Mutational analysis of a nanobody designed against a TonB C-terminal domain-containing protein

The target was a TonB C-terminal domain-containing protein from Sphaerotilaceae, with the sequence: MIPPAPVPAPAPLLGVNGLPLPKTPRTAAELRQQAAERMVAANPTHSYMGKPQDILLAIPVLEVELHADGSIKRINVLRRPGQAPETLQIAIEALHRAAPFGDVSHLPTPWTFIETFLFNDDRKFKPRTLDGG

The starting nanobody, numbered sequentially along its chain, was: EVQLVESGGGLVQAGGSLRLSCAASGSISSLDIVGWYRQAPGKQRVVVASIFGDDLPSYSNSVKGRFTISRDNAKNTVYLQMNSLKPEDTAVYYCWLEDPRGREYWGQGTQVTVSS

A model of the two together, with the target as the first chain:
Amino acid sequence: MIPPAPVPAPAPLLGVNGLPLPKTPRTAAELRQQAAERMVAANPTHSYMGKPQDILLAIPVLEVELHADGSIKRINVLRRPGQAPETLQIAIEALHRAAPFGDVSHLPTPWTFIETFLFNDDRKFKPRTLDGG
Amino acid sequence: EVQLVESGGGLVQAGGSLRLSCAASGSISSLDIVGWYRQAPGKQRVVVASIFGDDLPSYSNSVKGRFTISRDNAKNTVYLQMNSLKPEDTAVYYCWLEDPRGREYWGQGTQVTVSS
Repeated sequence: MIPPAPVPAPAPLLGVNGLPLPKTPRTAAELRQQAAERMVAANPTHSYMGKPQDILLAIPVLEVELHADGSIKRINVLRRPGQAPETLQIAIEALHRAAPFGDVSHLPTPWTFIETFLFNDDRKFKPRTLDGG
Repeated sequence: EVQLVESGGGLVQAGGSLRLSCAASGSISSLDIVGWYRQAPGKQRVVVASIFGDDLPSYSNSVKGRFTISRDNAKNTVYLQMNSLKPEDTAVYYCWLEDPRGREYWGQGTQVTVSS
């Protein structure tokens, strides 16, 4: 009897942004975590993962409303940057580059997540969700 | 509209400690940045420390390691623990709040004097 040859794992399907398709989050916390990870992955030239600088350039806060498929429905500005107003647009564009964020149809409505963007002097952000403290 | 009232200033010897308090008249939001500025005689008012939410403090290089900012949400109060004080820390210390729309609110200031 010949054992079956192992089937190589298929390459992950990639979306138009060059990222693997998002996994379906099981909880609001998983949604926030995946969204933050996707924001960094989709924005390598505008994000960082090291320790935030002692005095941040700007701290915009955005609320993202989603369609059931995890695409962006609307972005609400909960906090505008106190300086460096271009950081708001960088954050908004980063969200669009990272979308979609995974099928949320099974989660309680409303389908939203909130992210705080920790901008350094280089105009690069770290999502607060990924800042372990 | 938020009103800020500082307390805890005074005269202290170099190497000593003081704790400043800032009481807010209304709730301090998790979306506010709150903190402390100081102004030495003849100098511009400069940032000392700030905190966003409950757990994102920031410090100027001149005070890092010596000062600690914190907040007590139940009391709507922000604290600045100042240790290892130096004469160059002598200034009027102002409590400050920036709301999510960029509006700034300032306290009246409290004098800190560090003698050598």

All structures were predicted, and the binding outcomes were computed from their interfaces rather than measured.

The first mutant carried I33D in CDR1, where the isoleucine had rested against R79, a strand residue of the target. This mutation was predicted to strongly disfavor complex formation, and the starting design was retained. The mutant could not be placed reliably on the target. Although an aspartate might be expected to pair with arginine, the position probably needed a nonpolar side chain beside the arginine's aliphatic stem.

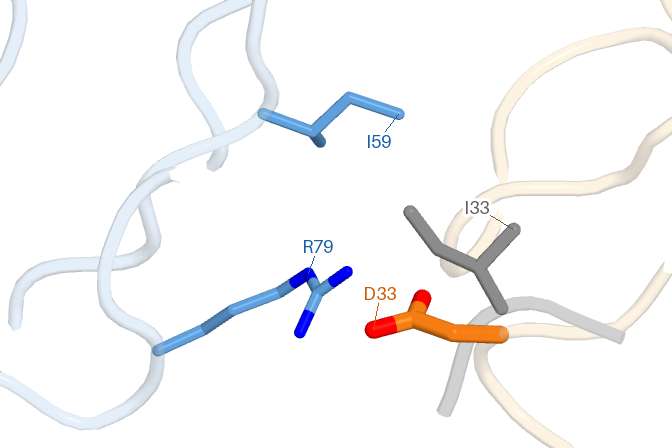
I33D overlaid on the earlier pose, with the old side chain in gray, the new one in orange and target I59 and R79 in blue. Here and below, any dashes link polar atoms that lie close in one sampled model; only those that persist from model to model count as bonds in the text.

The next mutant combined I33D with D54T, at a CDR2 position that had made no consistent target contact. Following these mutations, the target was expected to be bound far worse than by the starting design. Again no dependable binding mode emerged. Since I33D alone had produced a large loss, the effect of D54T could not be judged.

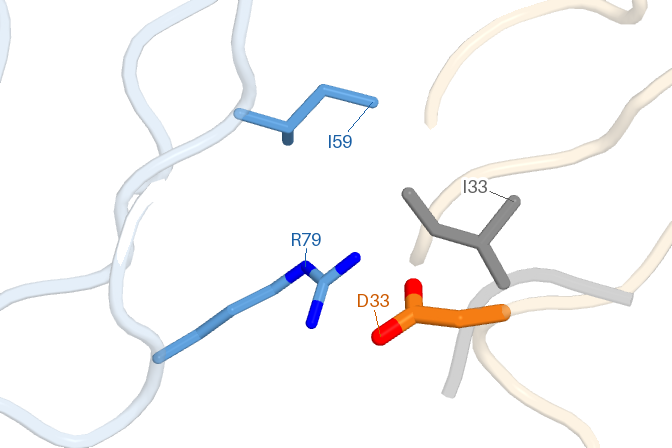
I33D from the double mutant, overlaid on the earlier pose beside target I59 and R79.

D55I and D99Q were then made together. In CDR2, D55 had formed a salt bridge with R128 in a target helix, while in CDR3 the backbone of D99 had hydrogen-bonded to target R79. When the pair was modeled, the complex was greatly destabilized, and its geometry became uncertain. Isoleucine cannot form a salt bridge, which offered a plausible cause, but either mutation could have been responsible.

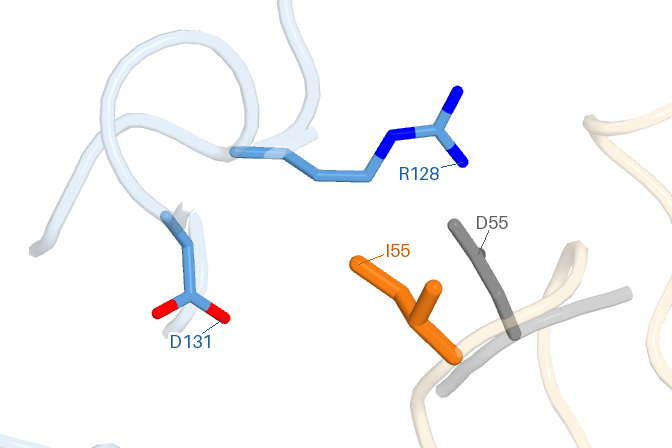
D55I shown with target R128 and D131.

Another mutant joined L56H in CDR2 to P100D in CDR3. Binder L56 had only grazed target L56, L118 and D131, whereas P100 had lain against target R79 and shared a backbone-to-backbone hydrogen bond with target R80. The combination was predicted to weigh heavily against complex formation, and no trustworthy placement was found. Proline restricts the backbone, so its removal may have loosened CDR3, although the histidine could also have contributed.

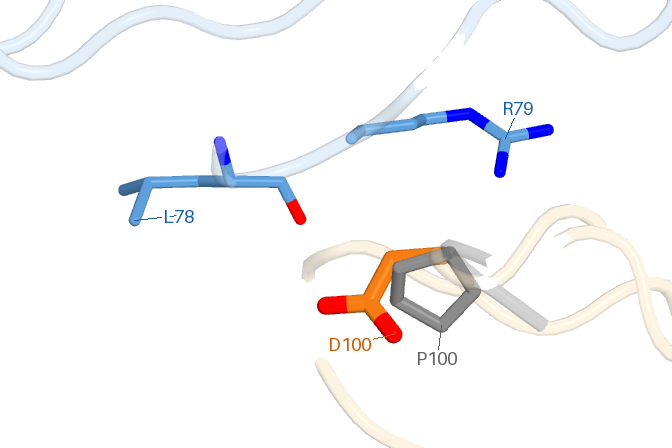
P100D overlaid on the earlier pose, with target L78 and R79.

The mutation I33L replaced the CDR1 isoleucine that lay against target R79 with its isomer. Following this change, the target was expected to be bound better than by the starting design, and the mutant became the best design so far. L33 itself only brushed target I59 and R79, but binder F52 gained contact with target V61, while binder S58 lost its packing against target I55. Unlike aspartate, leucine kept the site nonpolar, and its different branching may have let neighboring residues settle more favorably.

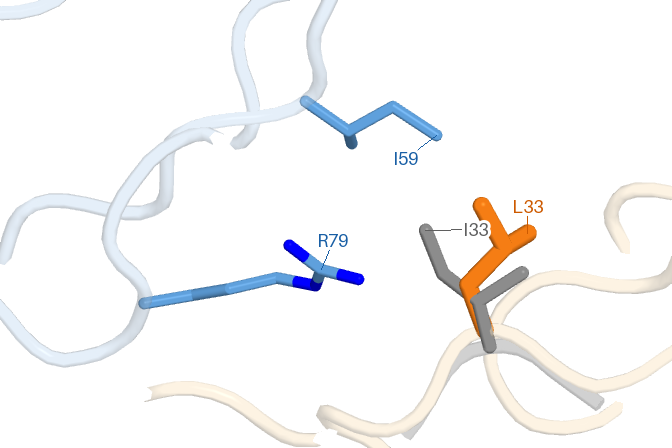
I33L shown with target I59 and R79.

On this new background, D32S was paired with the reversion L33I. In CDR1, D32 had made marginal contact with target R79, and L33 with target I59 and R79. The modeled complex was essentially unaffected, so the best design so far kept D32 and L33. In the mutant, S32 had no persistent partner, I33 sat against target I59 and R79, and binder F52 lost target V61. The serine may have offset the cost of the reversion, but it was never examined alone.

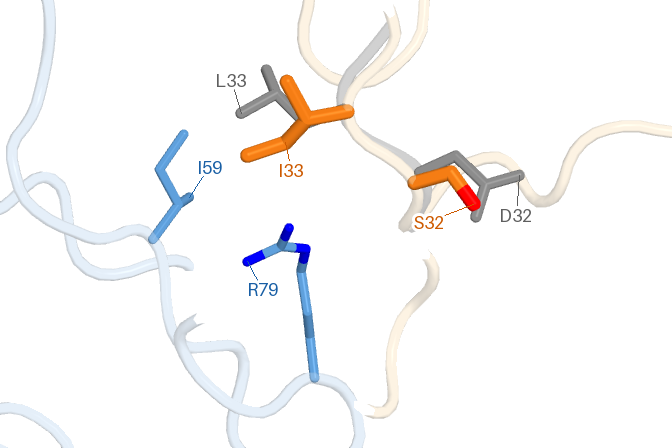
L33I and D32S shown with target I59 and R79.

D99A shortened a CDR3 residue that by then had only a glancing contact with target R79. The mutation was predicted to strongly disfavor complex formation, and it left the binder without a well-defined position. So light a contact did not explain the loss; the aspartate may instead have supported the conformation of CDR3.

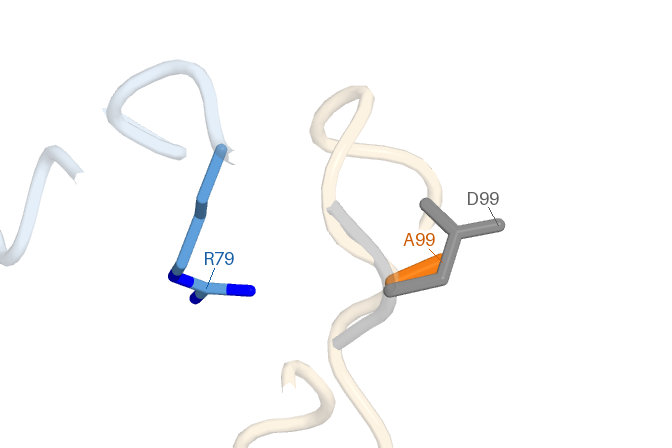
D99A shown with target R79.

In CDR2, S58Q replaced a serine that had hydrogen-bonded to the backbone of target D54. Following this mutation, the target was expected to be bound far better than by the best design so far, and S58Q was carried forward with I33L. The glutamine lay against target I55 and L56 and hydrogen-bonded to the backbone of the latter. Its greater length apparently suited this target loop, supplying methylene groups for the hydrophobic side chains and an amide for the exposed backbone.

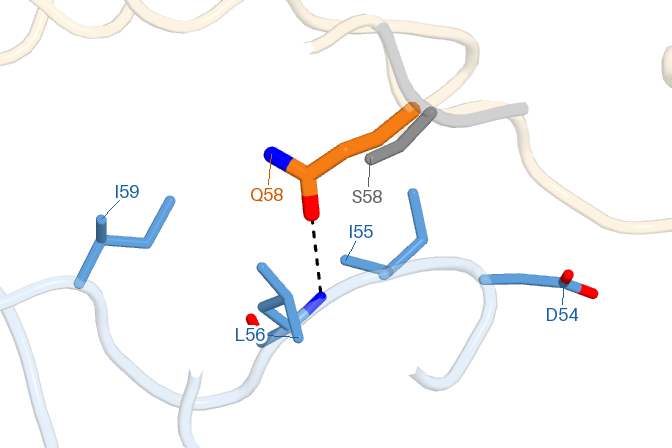
S58Q shown with target D54, I55, L56 and I59.

D99F placed an aromatic ring at the CDR3 position where aspartate had skimmed target R79. When it was modeled, the complex was severely destabilized, and no reliable arrangement was obtained. The contacts again offered little explanation. Because small and large nonpolar replacements had both fared badly, loss of the aspartate seemed a likelier cause than side-chain size.

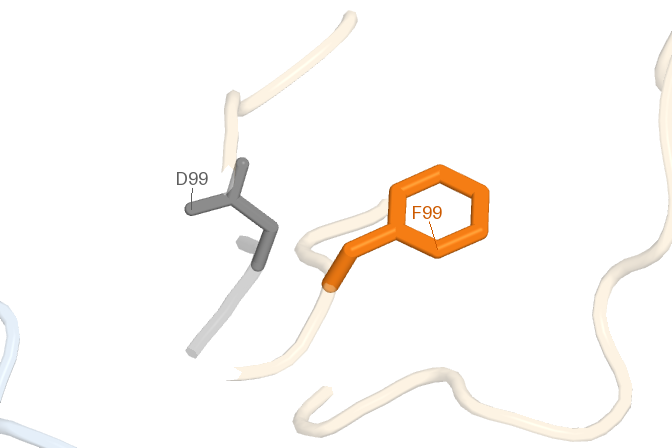
D99F overlaid on the earlier pose, with no target residue near enough to be drawn.

Q58N removed one methylene group from the CDR2 glutamine that had engaged target I55 and L56. This mutation was predicted to make complex formation far less favorable, and the binding mode could no longer be assigned with confidence. Asparagine retains the amide, so the result pointed to reach: the shorter side chain probably could not provide the packing and the backbone hydrogen bond at once.

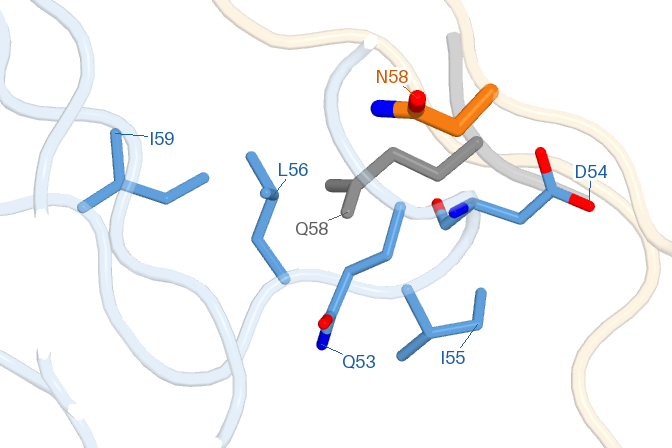
Q58N shown with target Q53, D54, I55, L56 and I59.

P100A and G102H were introduced together in CDR3. The proline had contacted target R79 and the backbone of target R80, and the glycine had lightly touched target G82. Following both mutations, predicted binding was far weaker than for the best design so far, with no settled placement on the target. Proline and glycine each favor distinctive backbone geometries, so either replacement might have reshaped the loop, and the histidine might also have crowded the target.

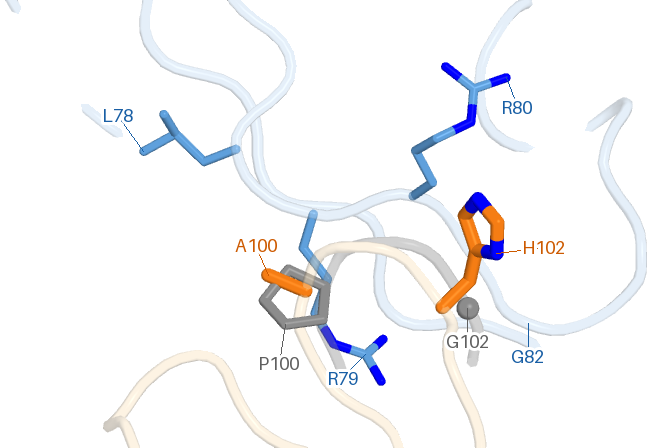
G102H and P100A overlaid on the earlier pose, with target L78, R79, R80 and G82.

A further mutant combined F52L in CDR2 with R101D in CDR3. F52 had packed against target I59, V61 and R79, while R101 had made no lasting target contact. When these mutations were modeled, the complex was stabilized, and both joined I33L and S58Q in the best design so far. L52 kept only the contact with target R79, and D101 found no regular partner. However, binder D55 gained a hydrogen bond from its backbone to target R128, and binder L56 came to rest on target I59. The smaller leucine may have let CDR2 sit closer, and the charge reversal may have suited an arginine-rich site, but the two effects were not separated.

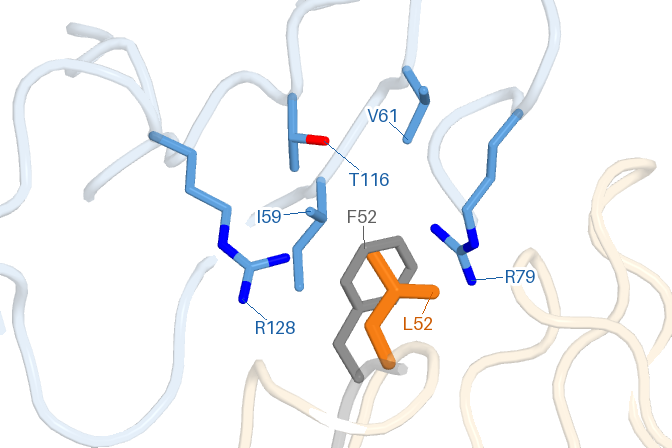
F52L shown with target I59, V61, R79, T116 and R128.

D32S was next combined with E98N. Binder D32 had no stable target contact at this stage, whereas E98 in CDR3 had formed a salt bridge with target R79. The pair was predicted to strongly disfavor complex formation. The binder shifted, neither new residue held a consistent contact, and binder P100 lost its packing against target R79. Removal of the salt bridge was the more obvious candidate cause.

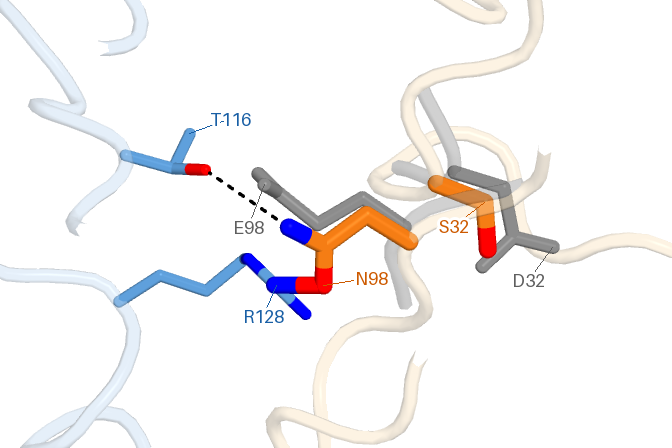
E98N and D32S with target T116 and R128, the earlier binder overlaid on the mutant's pose.

E98N was also made alone, replacing the glutamate paired with target R79 by a shorter, neutral residue. Following this mutation, the target was expected to be bound far worse than by the best design so far. N98 hydrogen-bonded to target R79 through both backbone and side chain, and binder L52 gained contact with target I59. These interactions apparently could not replace the charge pair, and the loss did not require D32S.

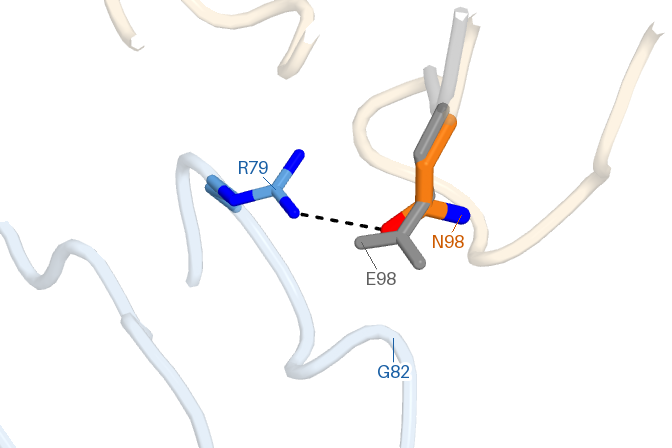
E98N shown with target R79 and G82.

In another mutant, E98N was accompanied by D101L, altering both the partner of target R79 and a CDR3 aspartate with no sustained target contact. When the two were modeled, the complex was greatly destabilized. The binder moved on the target, N98 scarcely reached target R79, and L101 made no regular contact. The leucine thus did not compensate for the missing salt bridge, although its own effect remained unresolved.

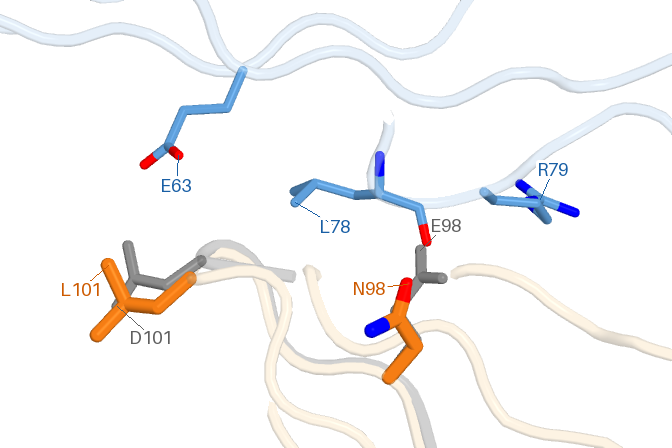
E98N and D101L with target E63, L78 and R79, the earlier binder overlaid on the mutant's pose.

The best design overall carried I33L, F52L, S58Q and R101D. Its interface was modeled with confidence, and it was predicted to bind far better than the starting nanobody. Its sequence was: EVQLVESGGGLVQAGGSLRLSCAASGSISSLDLVGWYRQAPGKQRVVVASILGDDLPQYSNSVKGRFTISRDNAKNTVYLQMNSLKPEDTAVYYCWLEDPDGREYWGQGTQVTVSS

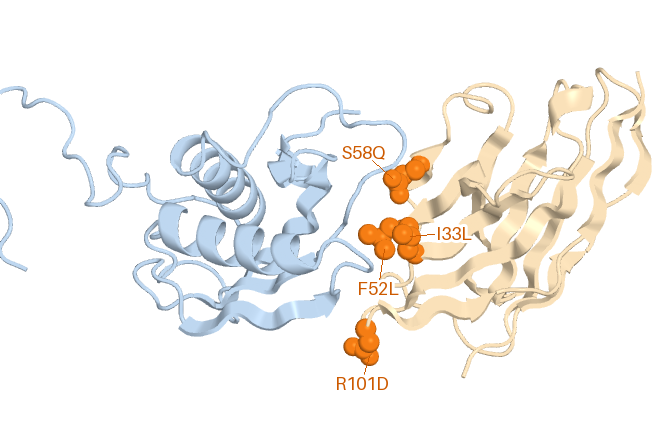
The final complex, with the target in pale blue, the binder in pale orange and the side chains changed by I33L, F52L, S58Q and R101D as orange spheres.

Taken together, the predictions favored a binder that surrounded target R79 with both charge and nonpolar surface. Binder E98 supplied the salt bridge, L52 and P100 lay against the arginine, and P100 also bonded to the backbone of target R80. Binder L31 added a backbone hydrogen bond to R79 while covering target V61 and L78. At the target loop containing I55 and L56, the models preferred glutamine at binder position 58, long enough both to pack and to reach the backbone. Framework residues supported this patch, with V47 against target I55 and K64 paired with target D54, though near the like-charged target K51. Target R128 was held by the acidic binder D55 and by binder L56, which also contacted target I59.

The predictions further favored leucine at binder position 33 and, as a pair, leucine at 52 with aspartate at 101. They argued against aspartate at 33, a shorter side chain at 58, a neutral asparagine at 98, and nonpolar replacements for D99, despite its slight contact. Binder D55, L56, P100 and G102 also appeared best retained, although that evidence came only from double mutants.